An antibody Fv against an archaeal tRNA methyltransferase

The starting design is an antibody Fv modelled against archaeal tRNA (pseudouridine(54)-N(1))-methyltransferase. Every structure and change in binding here is a prediction, not a measurement.

Target: MRAFLVIGHKFKGEINLNDLPGSGRIDVIARCINAAIFLSHNIRRDVLFFAYFPQINARLRIDSSQVKYLNPDERSTAALIRNAILKLGESEIKSSPGFYIKRASFEEVLNEIAEIGNVYYLREDGKDIRELEFPANASFVLSDSVNMSEDEEKLVDKYADDIVTVGPKIILASHAISIVHNELDRRFP

Starting design: VH: QVQLVQSGGGVVQPRRSLRLSCAASGFTLDVLSMHWVRQAPGKGLEWVAVILGLVNLQYYADSVKGRFTVSRDNSKNTLYLQMNSLRAEDTSVYYCARDARPKNKHRNKPYIFATWGQGTLVTVSS VL: QPVLTQPPSASGSPGQRVTISCSGSSSRGIGSYPNWYQQLPGTAPKLLIYSNNLRPSGVPDRFSGSKSGTSASLAISGLQSEDEAVYYCAAPDGSQNFAVVFGGGTKLTVL

Backbone model:
Amino acid sequence: MRAFLVIGHKFKGEINLNDLPGSGRIDVIARCINAAIFLSHNIRRDVLFFAYFPQINARLRIDSSQVKYLNPDERSTAALIRNAILKLGESEIKSSPGFYIKRASFEEVLNEIAEIGNVYYLREDGKDIRELEFPANASFVLSDSVNMSEDEEKLVDKYADDIVTVGPKIILASHAISIVHNELDRRFP
Amino acid sequence: QVQLVQSGGGVVQPRRSLRLSCAASGFTLDVLSMHWVRQAPGKGLEWVAVILGLVNLQYYADSVKGRFTVSRDNSKNTLYLQMNSLRAEDTSVYYCARDARPKNKHRNKPYIFATWGQGTLVTVSS
Amino acid sequence: QPVLTQPPSASGSPGQRVTISCSGSSSRGIGSYPNWYQQLPGTAPKLLIYSNNLRPSGVPDRFSGSKSGTSASLAISGLQSEDEAVYYCAAPDGSQNFAVVFGGGTKLTVL
Repeated sequence: MRAFLVIGHKFKGEINLNDLPGSGRIDVIARCINAAIFLSHNIRRDVLFFAYFPQINARLRIDSSQVKYLNPDERSTAALIRNAILKLGESEIKSSPGFYIKRASFEEVLNEIAEIGNVYYLREDGKDIRELEFPANASFVLSDSVNMSEDEEKLVDKYADDIVTVGPKIILASHAISIVHNELDRRFP
Repeated sequence: QVQLVQSGGGVVQPRRSLRLSCAASGFTLDVLSMHWVRQAPGKGLEWVAVILGLVNLQYYADSVKGRFTVSRDNSKNTLYLQMNSLRAEDTSVYYCARDARPKNKHRNKPYIFATWGQGTLVTVSS
Repeated sequence: QPVLTQPPSASGSPGQRVTISCSGSSSRGIGSYPNWYQQLPGTAPKLLIYSNNLRPSGVPDRFSGSKSGTSASLAISGLQSEDEAVYYCAAPDGSQNFAVVFGGGTKLTVL
């Protein structure tokens, strides 16, 4: 099992399907979902994707083993996110096959991904991913294009087993996910 | 203080159903992952199923997938294993086990079975 | 099928040191952290060693674990008659989500 947690800092709960970047950069989250779940002619069945939206205290969980209507384009992915957000409440609700939404604190989401496996915080100043040993079940925490706050980093540090870099360049979160997958695919074929 | 007390075993015919119970005390089931592990007579341990504590997910060994269902009742603090379409090869002592993963960054290891139930014998005889 | 391989038996005299091996297939950089369980006759398994080399409260320091490459070892020093049991190693099965693989078990006899 591979879990990915991406923080969508700018998202405020409203999605215009004709302007995803103007919808609190939900395009970044949609690209991360696609990088986490899609292969060329198939989808991964061993991925749990988490998005946390701090401005609305929302946690989206996507189970790749259950998804049906997910397509690799950003607009259709954002449509499923929008449907999930419309059902946001205190209890977890299944909004479509594999999509689960609830109100949560950031620490509650960190506890969820820690239950899945060892937690790795992706940062440019981390240890090289090629030099680390990973368990079969692993969870990865990424920020969107906005740096994590000091309070967010303190919480992540409380749960992180290690800080990991995927390479020497600052790259898009979706590309970092692809590099994580490639490294783990070589170890767990 | 932390205990798992099992019940619901017995002798059953093939293709019939049986439900095992695992009552927890000293902790709540909705916080930690719970597992079922079985042991055929004179054989080793075989992992059967898991229900996650925080994330609402269940996973099964291929040998039981589609036939067994793990669930919990938080009001009774009790874990269940529903066993349908039973086969002779399902004959085993069934254990419930608590995964006691530490939450801090030095102890975050899944699959640490710190607490086990006493075991429940299920015999499937034709 | 992927398995953790243990010797089926081991023996030693009281006061001696015994080592039980556990080996499995590895992939480069696996994060497998073997656990060890003791099963006394007619009882449920008991956690003996977790995360390779850590002991739960109440487990004597004469029990120790180690790992080298794809192999893990349980060492029992100062062997006592009550150590006669079956010992299992366990690790995550990387081929199935949340699956656990147990070794075949090692029956330890105290002579």

Binder residues are marked HC (heavy chain) or LC (light chain), and unmarked residues are the target's. Numbering is sequential along each chain.

CDR-H2 sits against a target helix, where the backbones of HC Gly53, HC Leu54 and HC Val55 hydrogen-bond to Glu115. HC Arg101 reaches the same glutamate from CDR-H3, while HC Leu57 rests on Leu48. The light chain covers Met1, Ile116, Arg187 and Phe188. This design is our first incumbent, the one to beat.

The first mutant combines HC Leu32→Tyr, HC Leu54→Arg, HC Lys105→Gly and LC Ile30→Arg. HC Leu54 lies against Asn111, Glu112 and Glu115, HC Lys105 against Ala160, and LC Ile30 against Phe188. Predicted affinity is sharply down. No reliable pose emerges, so lost hydrophobic packing is only a guess.

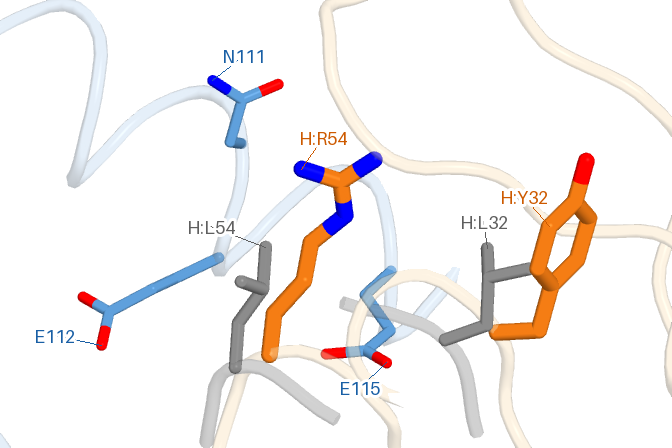
HC Leu54→Arg and HC Leu32→Tyr beside Asn111, Glu112 and Glu115, with old side chains gray, new ones orange and target residues blue. Each close-up shows one of several predicted models, with close polar atoms joined by dashes; a bond that most other predictions lack is treated as absent in the text.

Next come HC Ser33→Pro, HC Arg107→Lys, LC Gly29→Ser and LC Ser32→Leu. HC Ser33 grazes Glu115, and the LC Gly29 backbone bonds to Arg187. Per the model, the set probably boosts affinity greatly, and it becomes the incumbent. LC Leu32 now meets Pro135, while LC Ser29 lets go of Arg187. New packing or a proline-stiffened loop may help, but neither is tested alone.

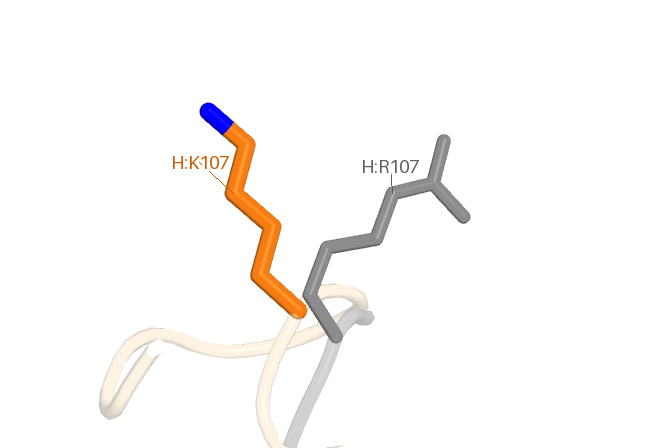
HC Arg107→Lys, with no target residue near enough to draw.

HC Val55→Ser and LC Arg28→Tyr replace a valine nestled against Arg61 and Glu112 and an arginine touching Arg187 and Phe188. If both are made, the binder is expected to bind far worse. The pose is uncertain, and losing either side chain's contacts could be responsible.

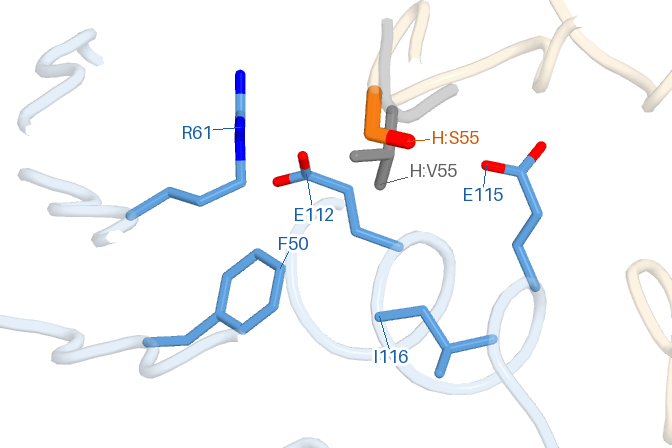
HC Val55→Ser with Phe50, Arg61, Glu112, Glu115 and Ile116.

HC Asn104→Asp alters a residue skimming Lys158, and LC Phe98→Lys removes a ring from Met1 and Ile116. After these mutations, the modelled Fv likely binds more loosely. Neither new residue holds the target, the pose moves, and LC Asn97 loses Met1. A charge probably suits this nonpolar patch poorly.

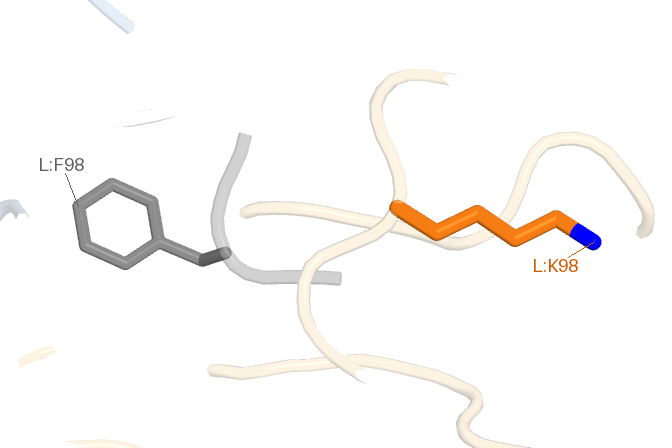
LC Phe98→Lys, with the old binder laid onto the new pose and no target residue close enough to draw.

LC Gly94→Lys, made alone, adds a long side chain where glycine only brushes Ala136. The predicted interaction loses strength against the incumbent. The lysine reaches Ala136 and Phe188, but HC Arg101 leaves Glu115 and LC Leu32 leaves Pro135. Accommodating its bulk seems to cost contacts elsewhere.

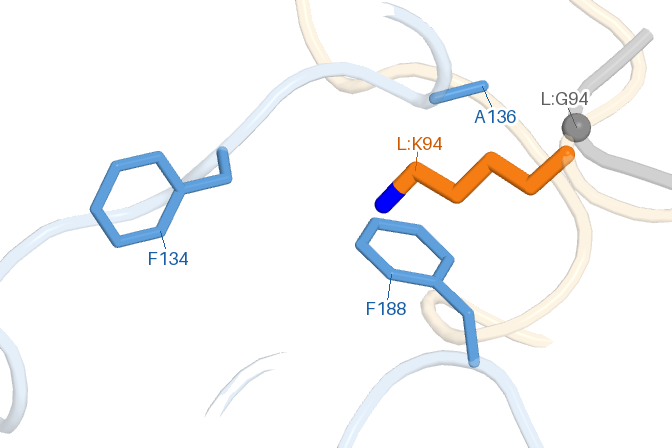
LC Gly94→Lys with Phe134, Ala136 and Phe188.

HC Leu52→Arg, HC Lys105→Leu, HC Asn108→Val and LC Tyr33→Thr change residues with at most glancing contacts, such as those of HC Leu52 with Glu115 and Ile116. When they enter the incumbent, computed binding declines steeply. There is no dependable pose, and the old contacts do not explain the loss.

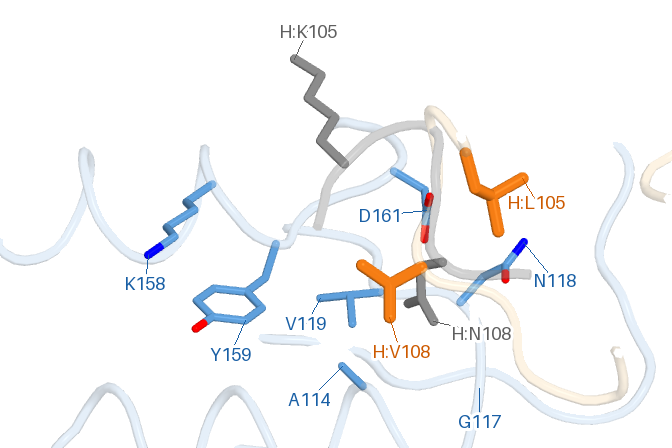
HC Asn108→Val and HC Lys105→Leu laid onto the earlier pose, near Asn118, Lys158, Tyr159 and Asp161.

Now take HC Gly53→Arg, HC Val55→Leu, HC Lys103→Glu and LC Asn97→Ile. The first two positions hydrogen-bond to Glu115, and LC Asn97 to the Met1 backbone. Predicted affinity is down. In a shifted pose, CDR-H2 keeps those bonds and HC Leu55 reaches Phe50 and Ile116, but the Met1 bond goes and HC Arg101 leaves Glu115. The added packing apparently fails to compensate.

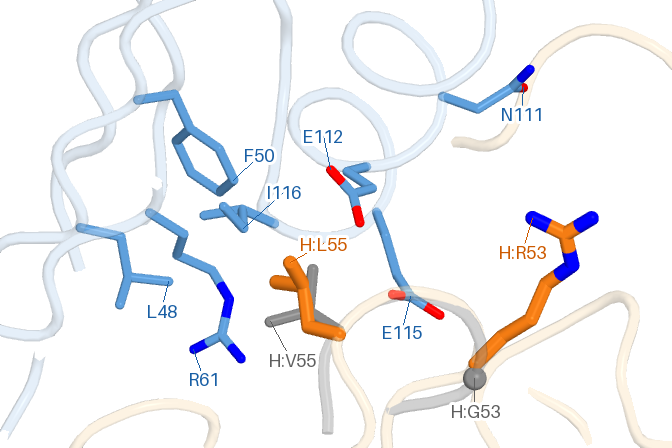
HC Val55→Leu and HC Gly53→Arg near Phe50, Arg61, Glu112, Glu115 and Ile116.

HC Lys105→Arg and HC Tyr111→Pro replace a lysine hovering by Asp157, Lys158 and Ala160 and a tyrosine hydrogen-bonded to Asn137. According to the model, the pair probably lowers affinity a great deal. Both positions disengage and the Fv shifts, perhaps because proline reshapes CDR-H3.

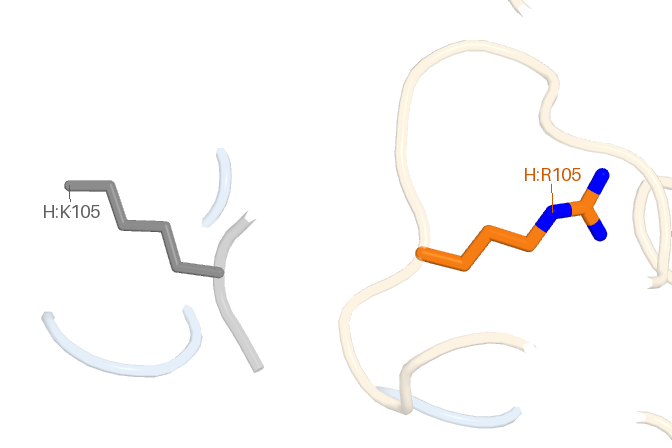
HC Lys105→Arg, with the old binder laid onto the new pose and no target residue within drawing range.

HC Leu57→Asn changes the leucine on Leu48, alongside LC Tyr33→Gly at a position without lasting target contact. If these are made, the Fv should bind far worse, by the prediction. HC Asn57 trades Leu48 for a hydrogen bond to Asp63, plausibly a poor exchange, though the missing tyrosine could also unsettle its loop.

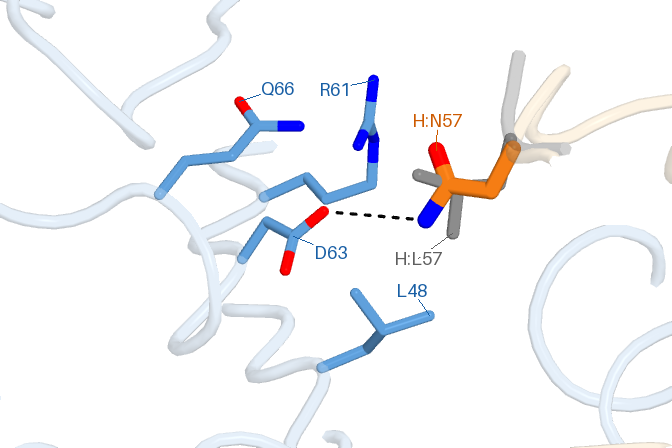
HC Leu57→Asn with Leu48, Arg61, Asp63 and Gln66.

HC Leu57→Arg replaces the same leucine, this time with HC Val31→Tyr at the fringe of Glu115. After both, the modelled binder likely binds much more loosely. Yet the arginine keeps Leu48, forms a salt bridge with Asp63 and hydrogen-bonds to Ser65. These contacts do not explain the drop, although taking charges out of water can cost more than pairing them returns.

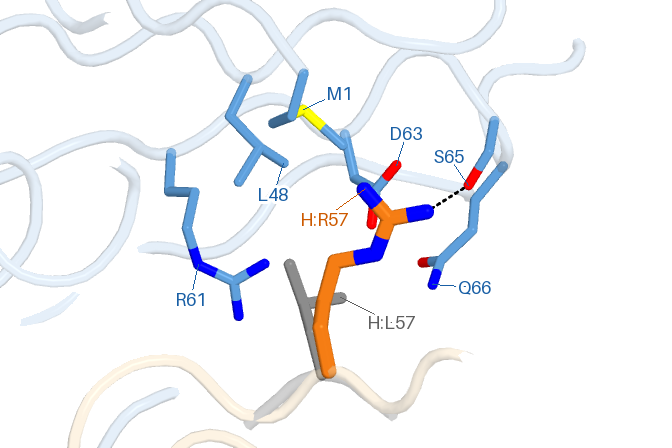
HC Leu57→Arg near Leu48, Arg61, Asp63 and Ser65.

Another mutant carries HC Leu54→Gly, HC Arg101→Pro, HC Asn108→Arg and LC Leu32→Ile. HC Leu54 covers Asn111 and Glu115, HC Arg101 holds the backbones of Ala114 and Glu115, and LC Leu32 touches Pro135. The computed interaction loses much strength against the incumbent. The pose changes, and HC Arg108 forms a salt bridge with Glu115, which seemingly cannot replace the side chains stripped from that helix.

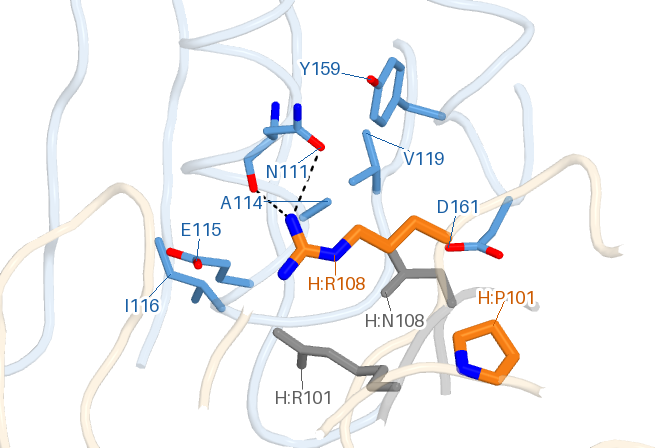
HC Asn108→Arg and HC Arg101→Pro near Asn111, Ala114, Glu115 and Asp161.

HC Leu52→Arg, HC Leu54→Tyr, HC Asn108→Gly and LC Phe98→Trp affect the leucines by Glu115, an asparagine near Asn118 and the ring on Met1 and Ile116. When they are introduced, predicted binding declines severely. The model cannot place this Fv with confidence; larger side chains may crowd the helix.

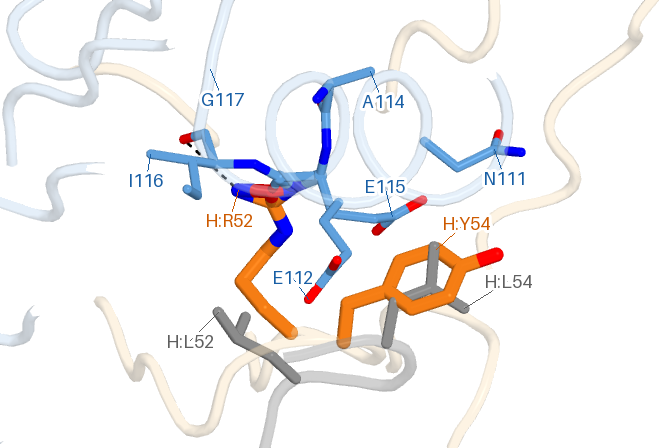
HC Leu54→Tyr and HC Leu52→Arg near Asn111, Glu112, Glu115 and Ile116.

LC Phe98→Leu changes only that ring over Met1 and Ile116. Predicted affinity is up, and this mutant becomes the incumbent. Leucine keeps Met1 and exchanges Ile116 for Asn137. HC Lys107 gains Ala160 and HC Pro110 gains Gly117, although HC Arg101 and LC Asn97 lose hydrogen bonds. A smaller, still nonpolar side chain may let CDR-H3 settle closer.

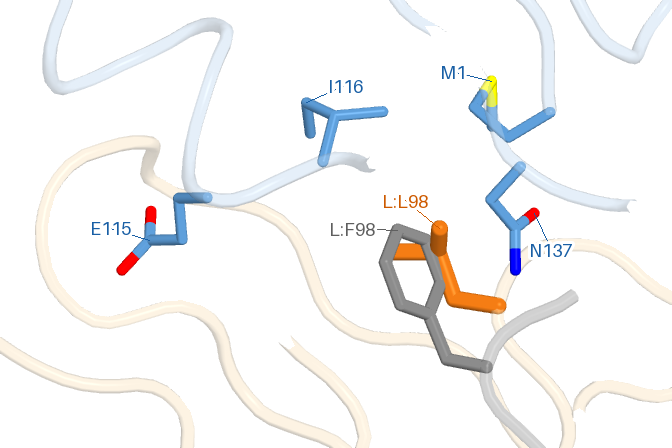
LC Phe98→Leu with Met1, Glu115, Ile116 and Asn137.

LC Leu32→Asp and LC Gly94→Ser replace a leucine now lying along Glu133, Phe134 and Pro135 and the glycine by Ala136. Per the model, they probably boost affinity, and both are carried forward. The aspartate keeps Pro135 and hydrogen-bonds to the Ala136 backbone, the serine meets Phe188, and HC Arg101 regains its bond to Glu115. Either mutation could be improving the fit to this target loop.

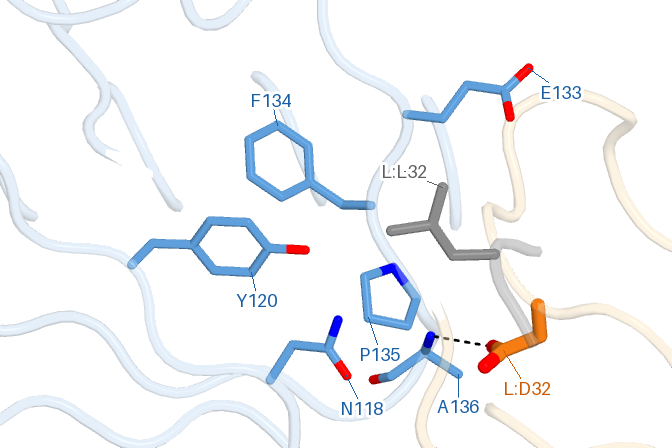
LC Leu32→Asp near Glu133, Phe134, Pro135 and Ala136.

HC Val55→Ala shrinks the residue on Arg61 and Glu112, while HC Leu57→Phe enlarges the one on Leu48 and Arg61. If both are made, the binder is predicted to bind far worse. No trustworthy pose results, but since both remain nonpolar, size and shape probably matter here.

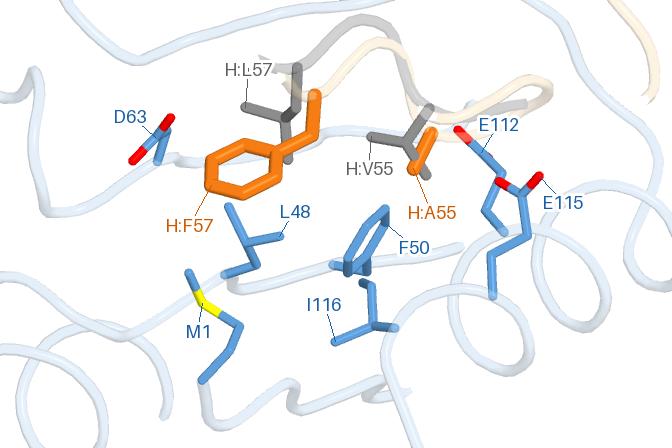
HC Val55→Ala and HC Leu57→Phe near Leu48, Phe50, Glu112 and Glu115.

LC Gly31→Lys replaces a glycine bonded backbone to backbone with Phe134, and LC Leu98→Phe reverts the leucine on Met1 and Asn137. Afterwards, the modelled Fv likely binds far more loosely. The lysine leans on Glu133 without the Phe134 bond, the ring returns to Ile116, and HC Lys109 loses Asn118. The reversion presumably contributes, and the glycine may matter too.

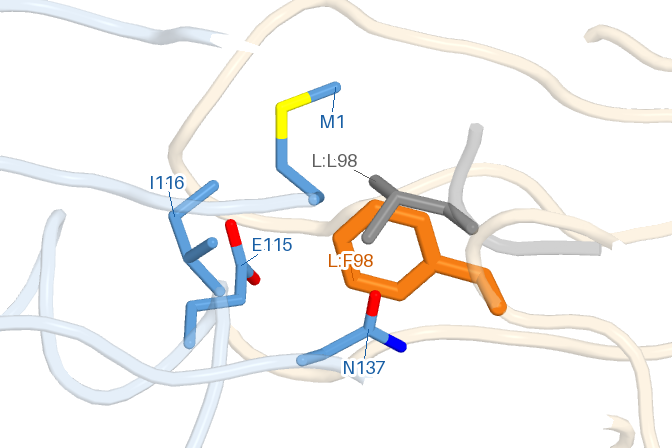
LC Leu98→Phe with Met1, Glu115, Ile116 and Asn137.

Consider HC Pro33→Tyr, HC Leu52→Tyr, HC Tyr59→Arg and HC Lys107→Asn. The proline and leucine flank Glu115, HC Tyr59 touches Met1 and Asp63, and the lysine's backbone bonds to Asn118. The predicted interaction is much weaker than the incumbent's. Without a credible pose, crowding around Glu115 remains a conjecture.

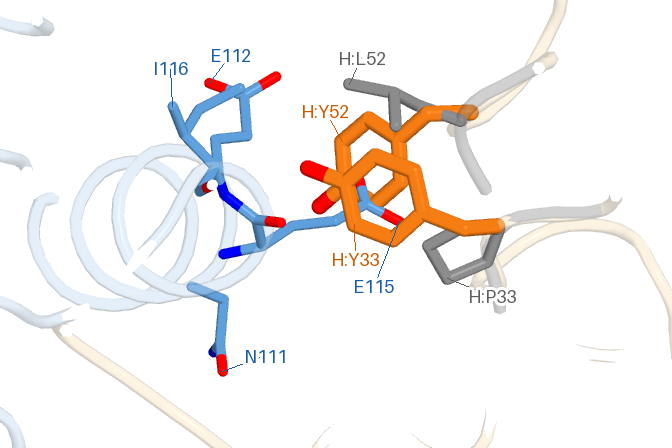
HC Leu52→Tyr and HC Pro33→Tyr laid onto the earlier pose, with Asn111, Glu112, Glu115 and Ile116.

The best design overall carries HC Ser33→Pro, HC Arg107→Lys, LC Gly29→Ser, LC Ser32→Asp, LC Gly94→Ser and LC Phe98→Leu. It has a confidently modelled interface and is predicted to bind far better than the start.

Final design: VH: QVQLVQSGGGVVQPRRSLRLSCAASGFTLDVLPMHWVRQAPGKGLEWVAVILGLVNLQYYADSVKGRFTVSRDNSKNTLYLQMNSLRAEDTSVYYCARDARPKNKHKNKPYIFATWGQGTLVTVSS VL: QPVLTQPPSASGSPGQRVTISCSGSSSRSIGDYPNWYQQLPGTAPKLLIYSNNLRPSGVPDRFSGSKSGTSASLAISGLQSEDEAVYYCAAPDSSQNLAVVFGGGTKLTVL

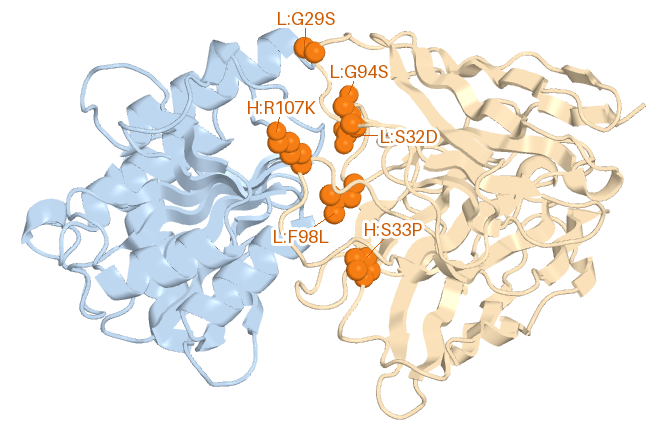
The final complex, target pale blue and binder pale orange, with side chains that differ from the start as orange spheres.

For this target, the predictions favor holding Glu115 with the backbone of HC Gly53, HC Leu54 and HC Val55, supported by HC Pro33, HC Leu52 and HC Arg101. They favor medium aliphatic side chains on the neighbouring surface: HC Val55 by Arg61 and Glu112, HC Leu57 on Leu48, and LC Leu98 on Met1, the only gain traced to a single mutation. Around that core, HC Tyr59 bonds to Asp63 and the CDR-H3 lysines engage Asn118, Asp157, Ala160 and Asp161. Small residues suit the light-chain edge, with LC Gly31 and LC Asp32 bonding to target backbone and LC Ser94 against Phe188.

The predictions disfavor lysine at LC 94 and, judging from combined mutants, bulk at HC 52, replacements at HC 54, 55 and 57, proline at HC 101 or 111, and charge or a larger ring at LC 98. A new salt bridge or extra packing does not ensure better predicted binding, so weigh each against what the rest of the interface gives up.